# Fitting a minibinder to a DUF2150 family protein

A helical tryptophan, with acidic side chains close by in the sequence, is the landmark of this site on a DUF2150 family protein from Methanospirillum. Its prospective partner is a minibinder of 65 residues. All structures and binding effects described here come from calculation rather than experiment.

Target: MTKKHDLSFLSTITDDQASRVLTHLLNENPELISKAASIAKTLLSDVDEEEICKDVCDALSELDVHDLWEQSGRTRYGYVEPCEHSYEMMEEKIEPFLDEMERYLDRKMVDDAHAYCRGIIRGICVYMSEEAGEFADWAVDNDDGLTYDVIERWKLKNKKPEIIADLEAWRNECLKI

Starting binder: SREYPEYKYDYLIDMRDALRAGEPLSSIQIKIVRKVLAKLADDDEMTAEQRDAYRFMAEYIRRLQ

Here is the predicted structure of the unmutated complex.
């Protein structure tokens, strides 16, 4: 094998340009599609449950009780109940993580999705226990509701009973934190 | 600690007003009221309106037991 190809030009393109290059290459060489999928699975695999937990907790820690107060109570559009609004604010922070979990399920990477889901559940509970501060005064039992909803969203995509049982047991354990 | 005590009192006022209007509180609202009352128990700097809401809601919670 001679010098392996000069890739310096490719390192200068944007992620969007790289995606379009890949698509074009695979359209011209459809025999590479299976290999490209295998490489992608390798790069996306080995989800670290503890890292997801931290990332979820960090995202939730961006919530500010002052924003909750400004967006709830008596508003010009009517009454917005603060404890219900706190739940909506937490849902919005969690949603990107749930979207990514579902992408793992769509890719049939069930074990990685399972670790991801466990990380989300723990991250919610750790946030409520350790990081929520004054926001928690308005978010009583939001960990109960949100972690229940996480498992219900899993069930829409995957019905494997041993995984659902683990997620339920894990949720119960995390709610005790 | 930025203005947090003020909106806890506003919440008590809103819950008192809901009860006076005949609107029952949810179990979640009751849990929040209990926590808010506990956090405000030693606050010496209430306005008259805040003190009225605190006393009203404390009595409501007491009667639920």
């Amino acid at each position: 094998m001679t010098k392996k190809h000069d890739l310096s030009f490719l390192s200068t393109i944007t992620d969007d340009q790289a995606s379009r290059v890949l698509t074009h290459l695979l359209n011209e060489n459809p025999e590479l599609i299976s290999k490209a999928a295998s490489i992608a699975k390798t790069l996306l695999s080995d989800v670290d449950e503890e890292e997801i937990c931290k990332d979820v907790c960090d995202a939730l820690s961006e919530l500010d009780v002052h924003d909750l107060w400004e967006q709830s109570g008596r508003t010009r559009y009517g009454y917005v109940e603060p404890c219900e609004h706190s739940y909506e604010m937490m849902e919005e922070k969690i949603e990107p993580f749930l979207d990514e979990m579902e992408r793992y399920l769509d890719r049939k990477m069930v074990d990685d999705a399972h670790a991801y889901c466990r990380g989300i559940i723990r991250g919610i509970c750790v946030y409520m226990s350790e990081e929520a501060g004054e926001f928690a005064d308005w978010a009583v039992d939001n960990d109960d509701g949100l972690t229940y909803d996480v498992i219900e969203r899993w069930k829409l995509k995957n019905k494997k009973p041993e995984i659902i049982a683990d997620l339920e047991a894990w949720r119960n354990e995390c709610l005790k934190i | 600690s930025r203005e947090y005590p003020e909106y806890k009192y506003d919440y008590l006022i809103d819950m008192r007003d809901a009860l006076r209007a005949g609107e029952p509180l949810s179990s979640i609202q009751i849990k929040i009221v209990r926590k808010v009352l506990a956090k405000l128990a030693d606050d010496d700097e209430m306005t008259a309106e805040q003190r009225d809401a605190y006393r009203f809601m404390a009595e409501y919670i007491r009667r639920l037991q």

Every mutation is made in the binder and judged against the parent, the best design so far. The first parent has no reliably modelled position on the target.

## Trial 1: lysine 8 to arginine, glutamine 29 to glutamate

Lys8 lies in the binder's first helix and Gln29 in its second, neither with known partners. The pair of mutations is predicted to be neutral, and the parent stays. Arg8 forms a salt bridge with target Glu134, while Glu29 approaches the like charge of target Glu81. Attraction and repulsion may cancel.

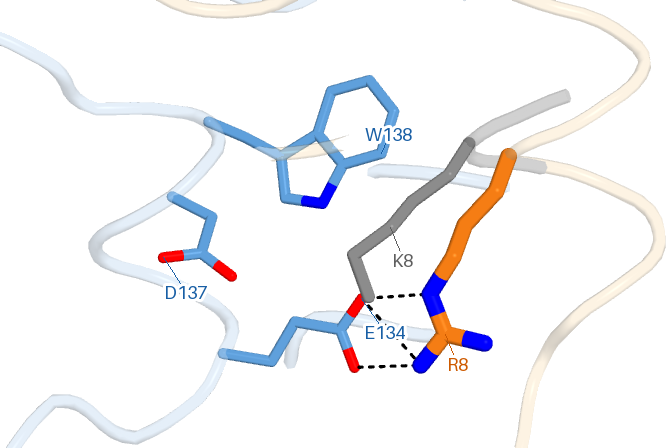
Lysine 8 to arginine near target Glu134, Asp137 and Trp138, with the old side chain gray, the new one orange and target residues blue. In every panel, a dashed line is a polar contact in that particular model; a bond that most other predictions lack is treated as absent in the text.

## Trial 2: lysines 31 and 35 to arginine

These lysines sit a turn apart in the second helix, with no established contacts. The predicted effect is negative. Both charges are preserved, but the binder still lacks a dependable pose, so no contact explains the loss.

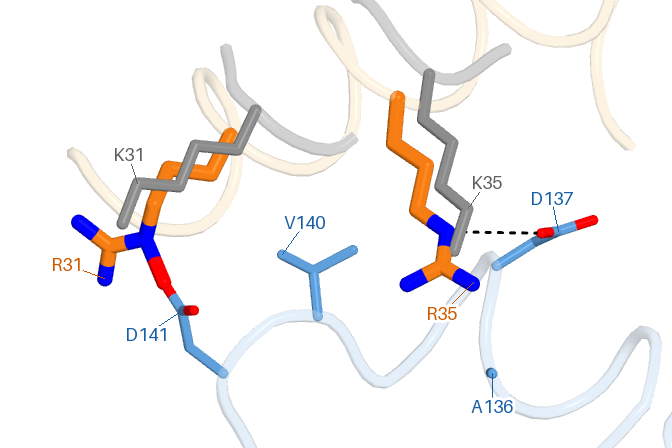
Lysines 31 and 35 to arginine, with target Asp137, Val140 and Asp141.

## Trial 3: tyrosine 11 to leucine

Tyr11, in the first helix, has no assigned partner. With leucine, the modelled interaction gets weaker. Placement remains uncertain, though the missing ring or hydroxyl could matter.

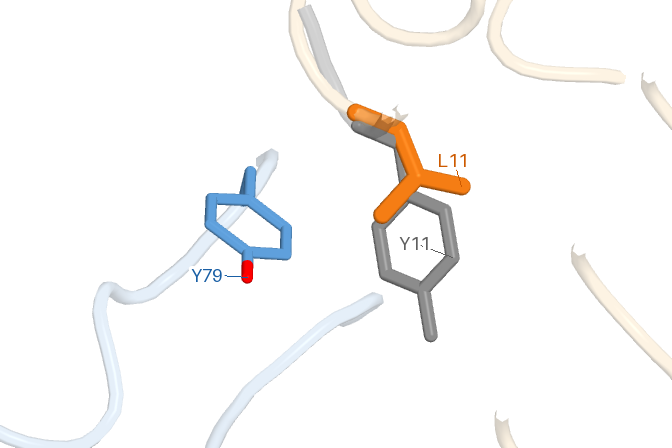
Tyrosine 11 to leucine near target Tyr79, with the parent overlaid on the variant's pose.

## Trial 4: lysine 31 to tyrosine, isoleucine 32 to valine

The contacts of these second-helix neighbors are unknown. The variant is predicted to bind more weakly. It gives up a charge and shortens a hydrophobic side chain, but finds no settled pose, and the two effects cannot be separated.

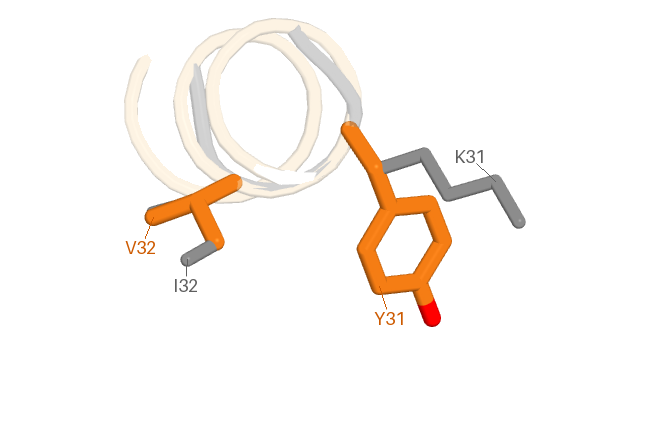
Lysine 31 to tyrosine and isoleucine 32 to valine, overlaid, with no target residue close enough to draw.

## Trial 5: tyrosine 7 to aspartate, aspartate 10 to arginine

Both residues belong to the first helix and have no defined partners. Together the mutations are predicted to be deleterious. An aromatic ring is lost and a charge reversed, but the docking is too uncertain to implicate either.

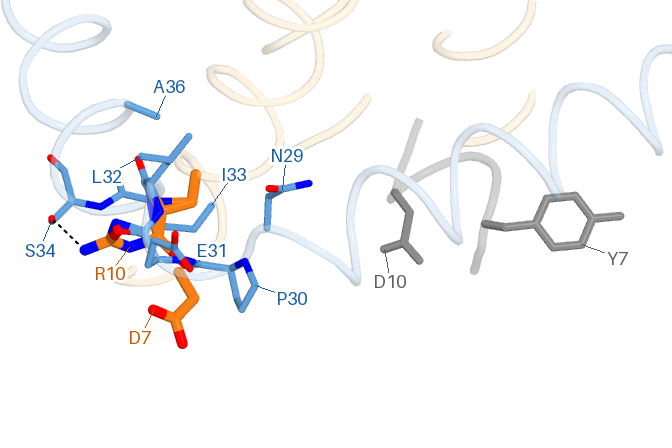
Tyrosine 7 to aspartate and aspartate 10 to arginine, overlaid near target Asn29, Glu31 and Ser34.

## Trial 6: tyrosine 11 to histidine

Tyr11 is still without known contacts. Histidine has a negative predicted effect and yields no trustworthy pose. As with leucine, the result suggests a need for tyrosine's size or hydroxyl, which a smaller ring does not meet.

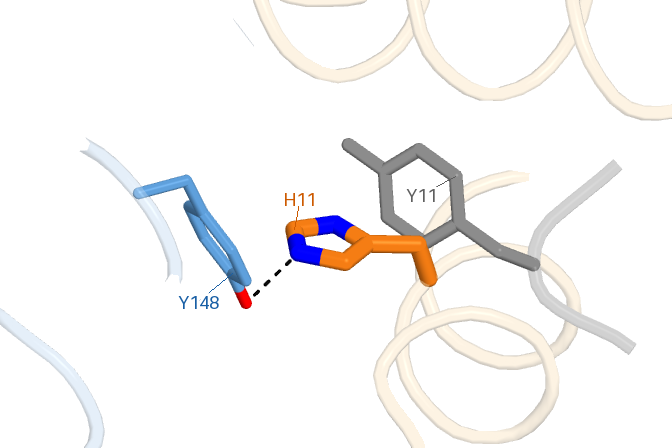
Tyrosine 11 to histidine, overlaid near target Tyr148.

## Trial 7: tyrosine 7 to valine

Tyr7 likewise has no established partner. The modelled interaction weakens with valine, and the original parent remains. No reliable contacts emerge; valine may be too small, or its branching may suit the helix poorly.

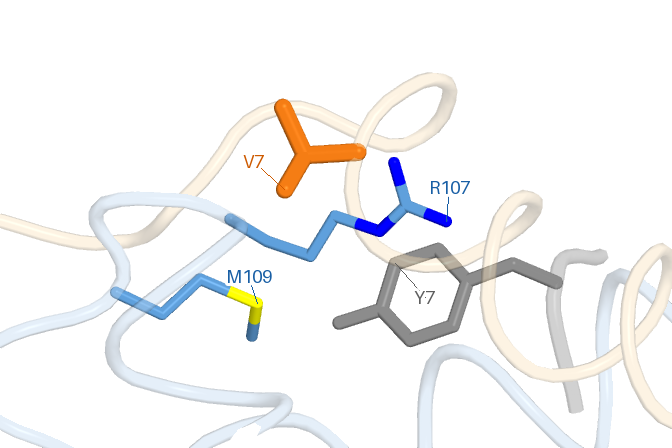
Tyrosine 7 to valine, overlaid near target Arg107 and Met109.

## Trial 8: tyrosine 7 to phenylalanine, isoleucine 28 to serine

These mutations alter one residue in each of the first two helices, neither with defined contacts. The variant is predicted to bind far more tightly and becomes the parent.

The binder now has a well-defined pose. Phe7 nestles against target Trp69, Pro82 and Trp138, and Ser28 hydrogen bonds to target Asp141. A ring without a hydroxyl plausibly suits the nonpolar patch, while serine offers the carboxylate a donor that isoleucine lacks. Neither mutation is tested alone, so the credit belongs to the pair.

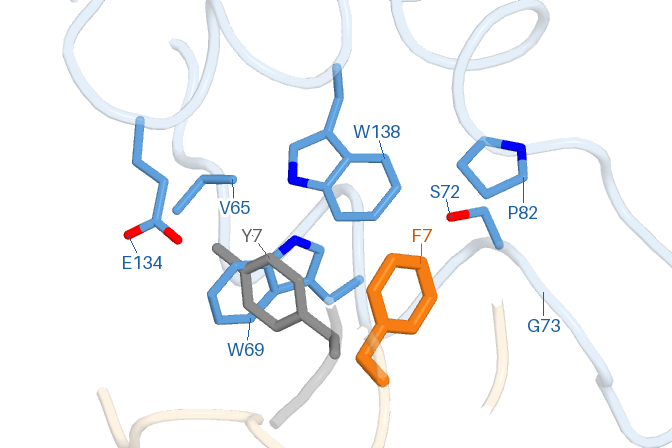
Tyrosine 7 to phenylalanine among target Trp69, Pro82 and Trp138.

## Trial 9: lysine 8 to alanine

Lys8 forms a salt bridge with target Glu134 in the parent. Alanine is predicted to be strongly deleterious and is discarded. The binder loses its defined pose, suggesting that lysine's charge, its long side chain or both help to anchor it.

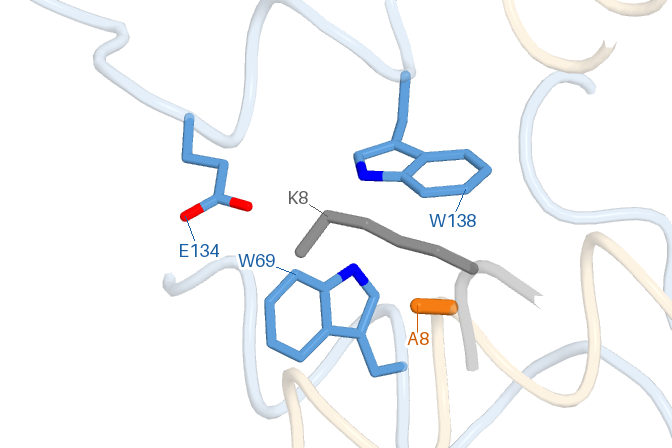
Lysine 8 to alanine near target Trp69, Glu134 and Trp138, with the variant overlaid on the parent's pose.

## Trial 10: methionine 15 to lysine

Met15, in the first helix, only grazes target Tyr79. With lysine the modelled interaction gets stronger, and the mutation is carried forward.

Lys15 makes a salt bridge with target Glu81, probably a better use of the position than methionine's marginal contact. The interface also rearranges. Binder Phe7 reaches target Gly73, and binder Lys8 trades its bridge to Glu134 for packing against Trp138, so that bridge appears dispensable. Binder Asp14 and Lys35 lose their bridges to target Arg74 and Asp137, respectively, and Asp14 comes close to the like-charged Glu81.

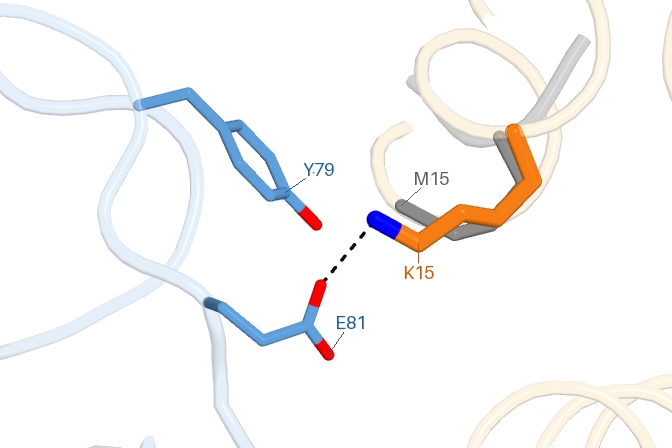
Methionine 15 to lysine beside target Tyr79 and Glu81.

## Trial 11: proline 5 to alanine

Pro5, early in the first helix, has no persistent contact with the target. The mutation is predicted to be beneficial, giving a new parent. Ala5 makes no lasting contact either, but neighboring Tyr4 now rests against target Glu134 and Trp138 and hydrogen bonds to the latter. Removing proline's backbone constraint may let the helix present Tyr4 more favorably.

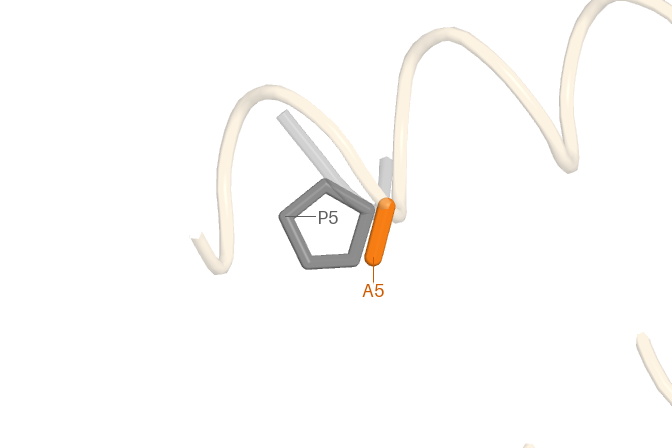
Proline 5 to alanine, with no target residue close enough to draw.

## Trial 12: tyrosine 9 to asparagine

Tyr9, also in the first helix, has no steady partner on the target. Predicted binding is essentially unchanged, and the parent stays. Asn9 is equally unengaged, which probably explains the tolerance, although binder Tyr4 loses its packing against target Glu134.

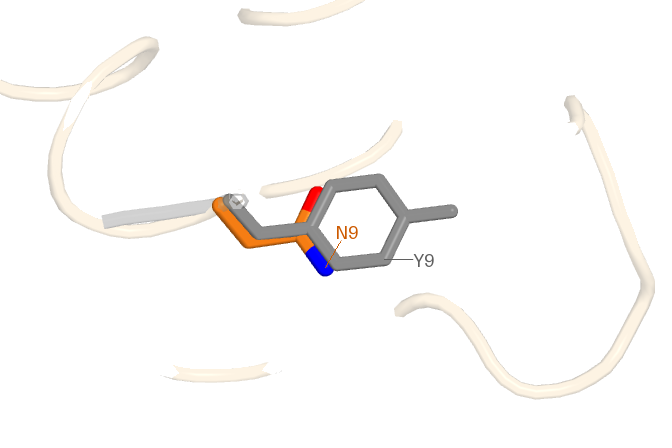
Tyrosine 9 to asparagine, with no target residue within drawing range.

## Trial 13: phenylalanine 7 to alanine, serine 27 to threonine

Phe7 lies against target Trp69, Ser72, Pro82 and Trp138, while Ser27, in the second helix, brushes target Asp141. The variant is predicted to bind more weakly and is dropped.

Ala7 retains only Trp69, and Thr27 has no stable contact. Binder Tyr4 leaves Trp138 and, with Glu3, engages target His66. Binder Asp10 loses its packing against Arg74, while Lys8 regains its bridge to Glu134. Vacating the aromatic patch is the likelier cause, though threonine may contribute.

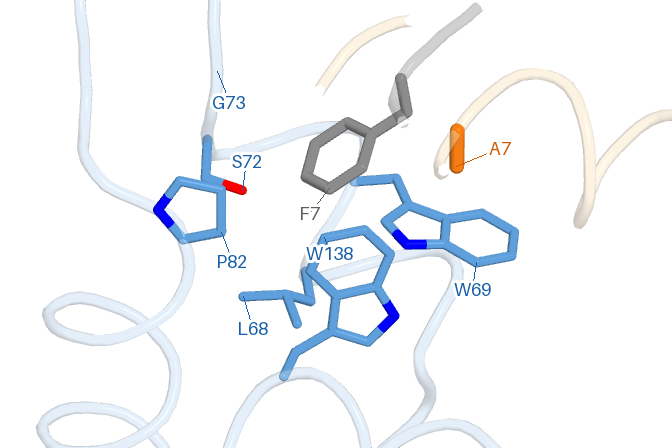
Phenylalanine 7 to alanine among target Trp69, Ser72, Pro82 and Trp138.

## Trial 14: glutamine 29 to isoleucine

Gln29 packs against target Glu81 and hydrogen bonds to it. With isoleucine the modelled interaction gets much weaker, so glutamine stays. Ile29 makes only glancing contact with target Glu81 and Cys83, and binder Lys31 no longer packs against Asp141. The carboxylate of Glu81 probably favors a polar neighbor. Glutamate's apparent tolerance in trial 1 is hard to compare, since it came with another mutation in a parent of uncertain pose.

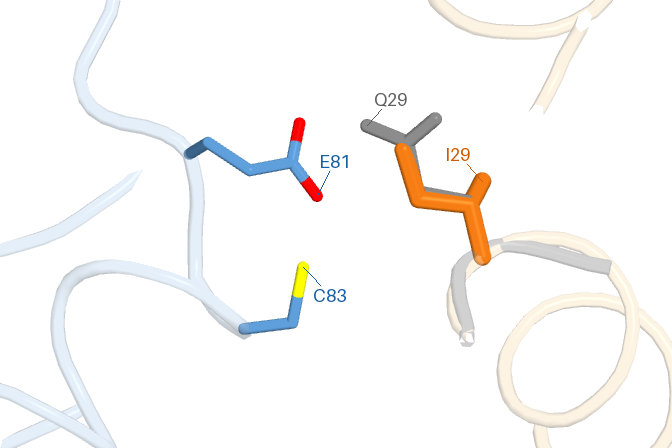
Glutamine 29 to isoleucine beside target Glu81 and Cys83.

## Trial 15: aspartate 44 to proline

Asp44 occupies a binder loop and has no sustained target contact. Proline is predicted to be neutral and is not adopted. It too stays clear of the target, and the loop presumably accommodates its rigidity.

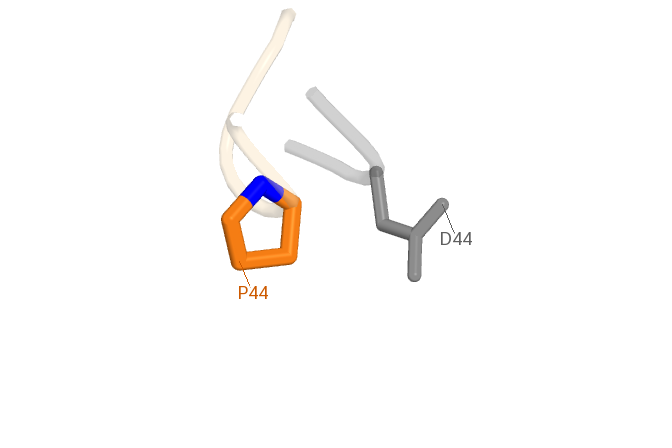
Aspartate 44 to proline, with no target residue near enough to show.

## Trial 16: aspartate 10 to asparagine

Asp10 packs against target Arg74 and forms a salt bridge with it. The predicted effect is negligible, and the parent stays. Asn10 keeps the packing, while binder Asp14 takes over the bridge and Lys15 gains a hydrogen bond to target Tyr79. The neighboring acid appears to compensate for the lost charge.

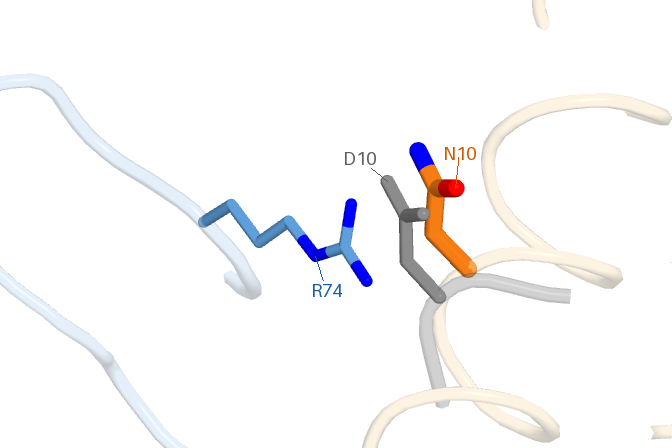
Aspartate 10 to asparagine beside target Arg74.

## The final design

The best design is the product of trial 11, carrying Ala5, Phe7, Lys15 and Ser28. It has a confidently modelled interface and is predicted to bind far more tightly than the starting binder.

Final binder: SREYAEFKYDYLIDKRDALRAGEPLSSSQIKIVRKVLAKLADDDEMTAEQRDAYRFMAEYIRRLQ

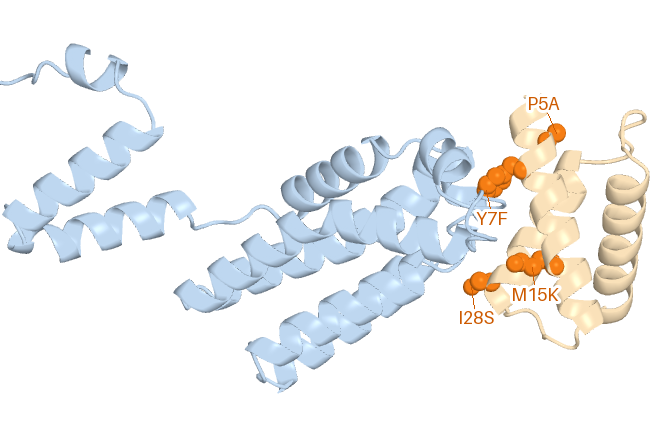
The final complex, with the target pale blue, the binder pale orange and the mutated side chains as orange spheres.

## What the target wants

The predictions favor a nonpolar core around target Trp138, met by binder Tyr4, Phe7, Lys8, Tyr11, Ile32 and Val36. Position 7 does best with phenylalanine, which also reaches target Trp69 and Pro82. Tyrosine suits position 11, where it combines packing with a hydrogen bond to target Glu81. Lysine is preferred to alanine at 8, and alanine to proline at 5.

Around that core, the models favor donors and positive charges facing the target's acids: Lys15 and Gln29 at Glu81, Ser28 and Lys31 at Asp141, and Lys35 and Lys39 at Asp137. Target Arg74 can pair with an aspartate at binder position 10 or 14. Positions 9 and 44 tolerate the substitutions tried.

The predictions argue against small side chains at 7 or 8, leucine or histidine at 11, and a hydrophobic replacement such as isoleucine for the glutamine at 29.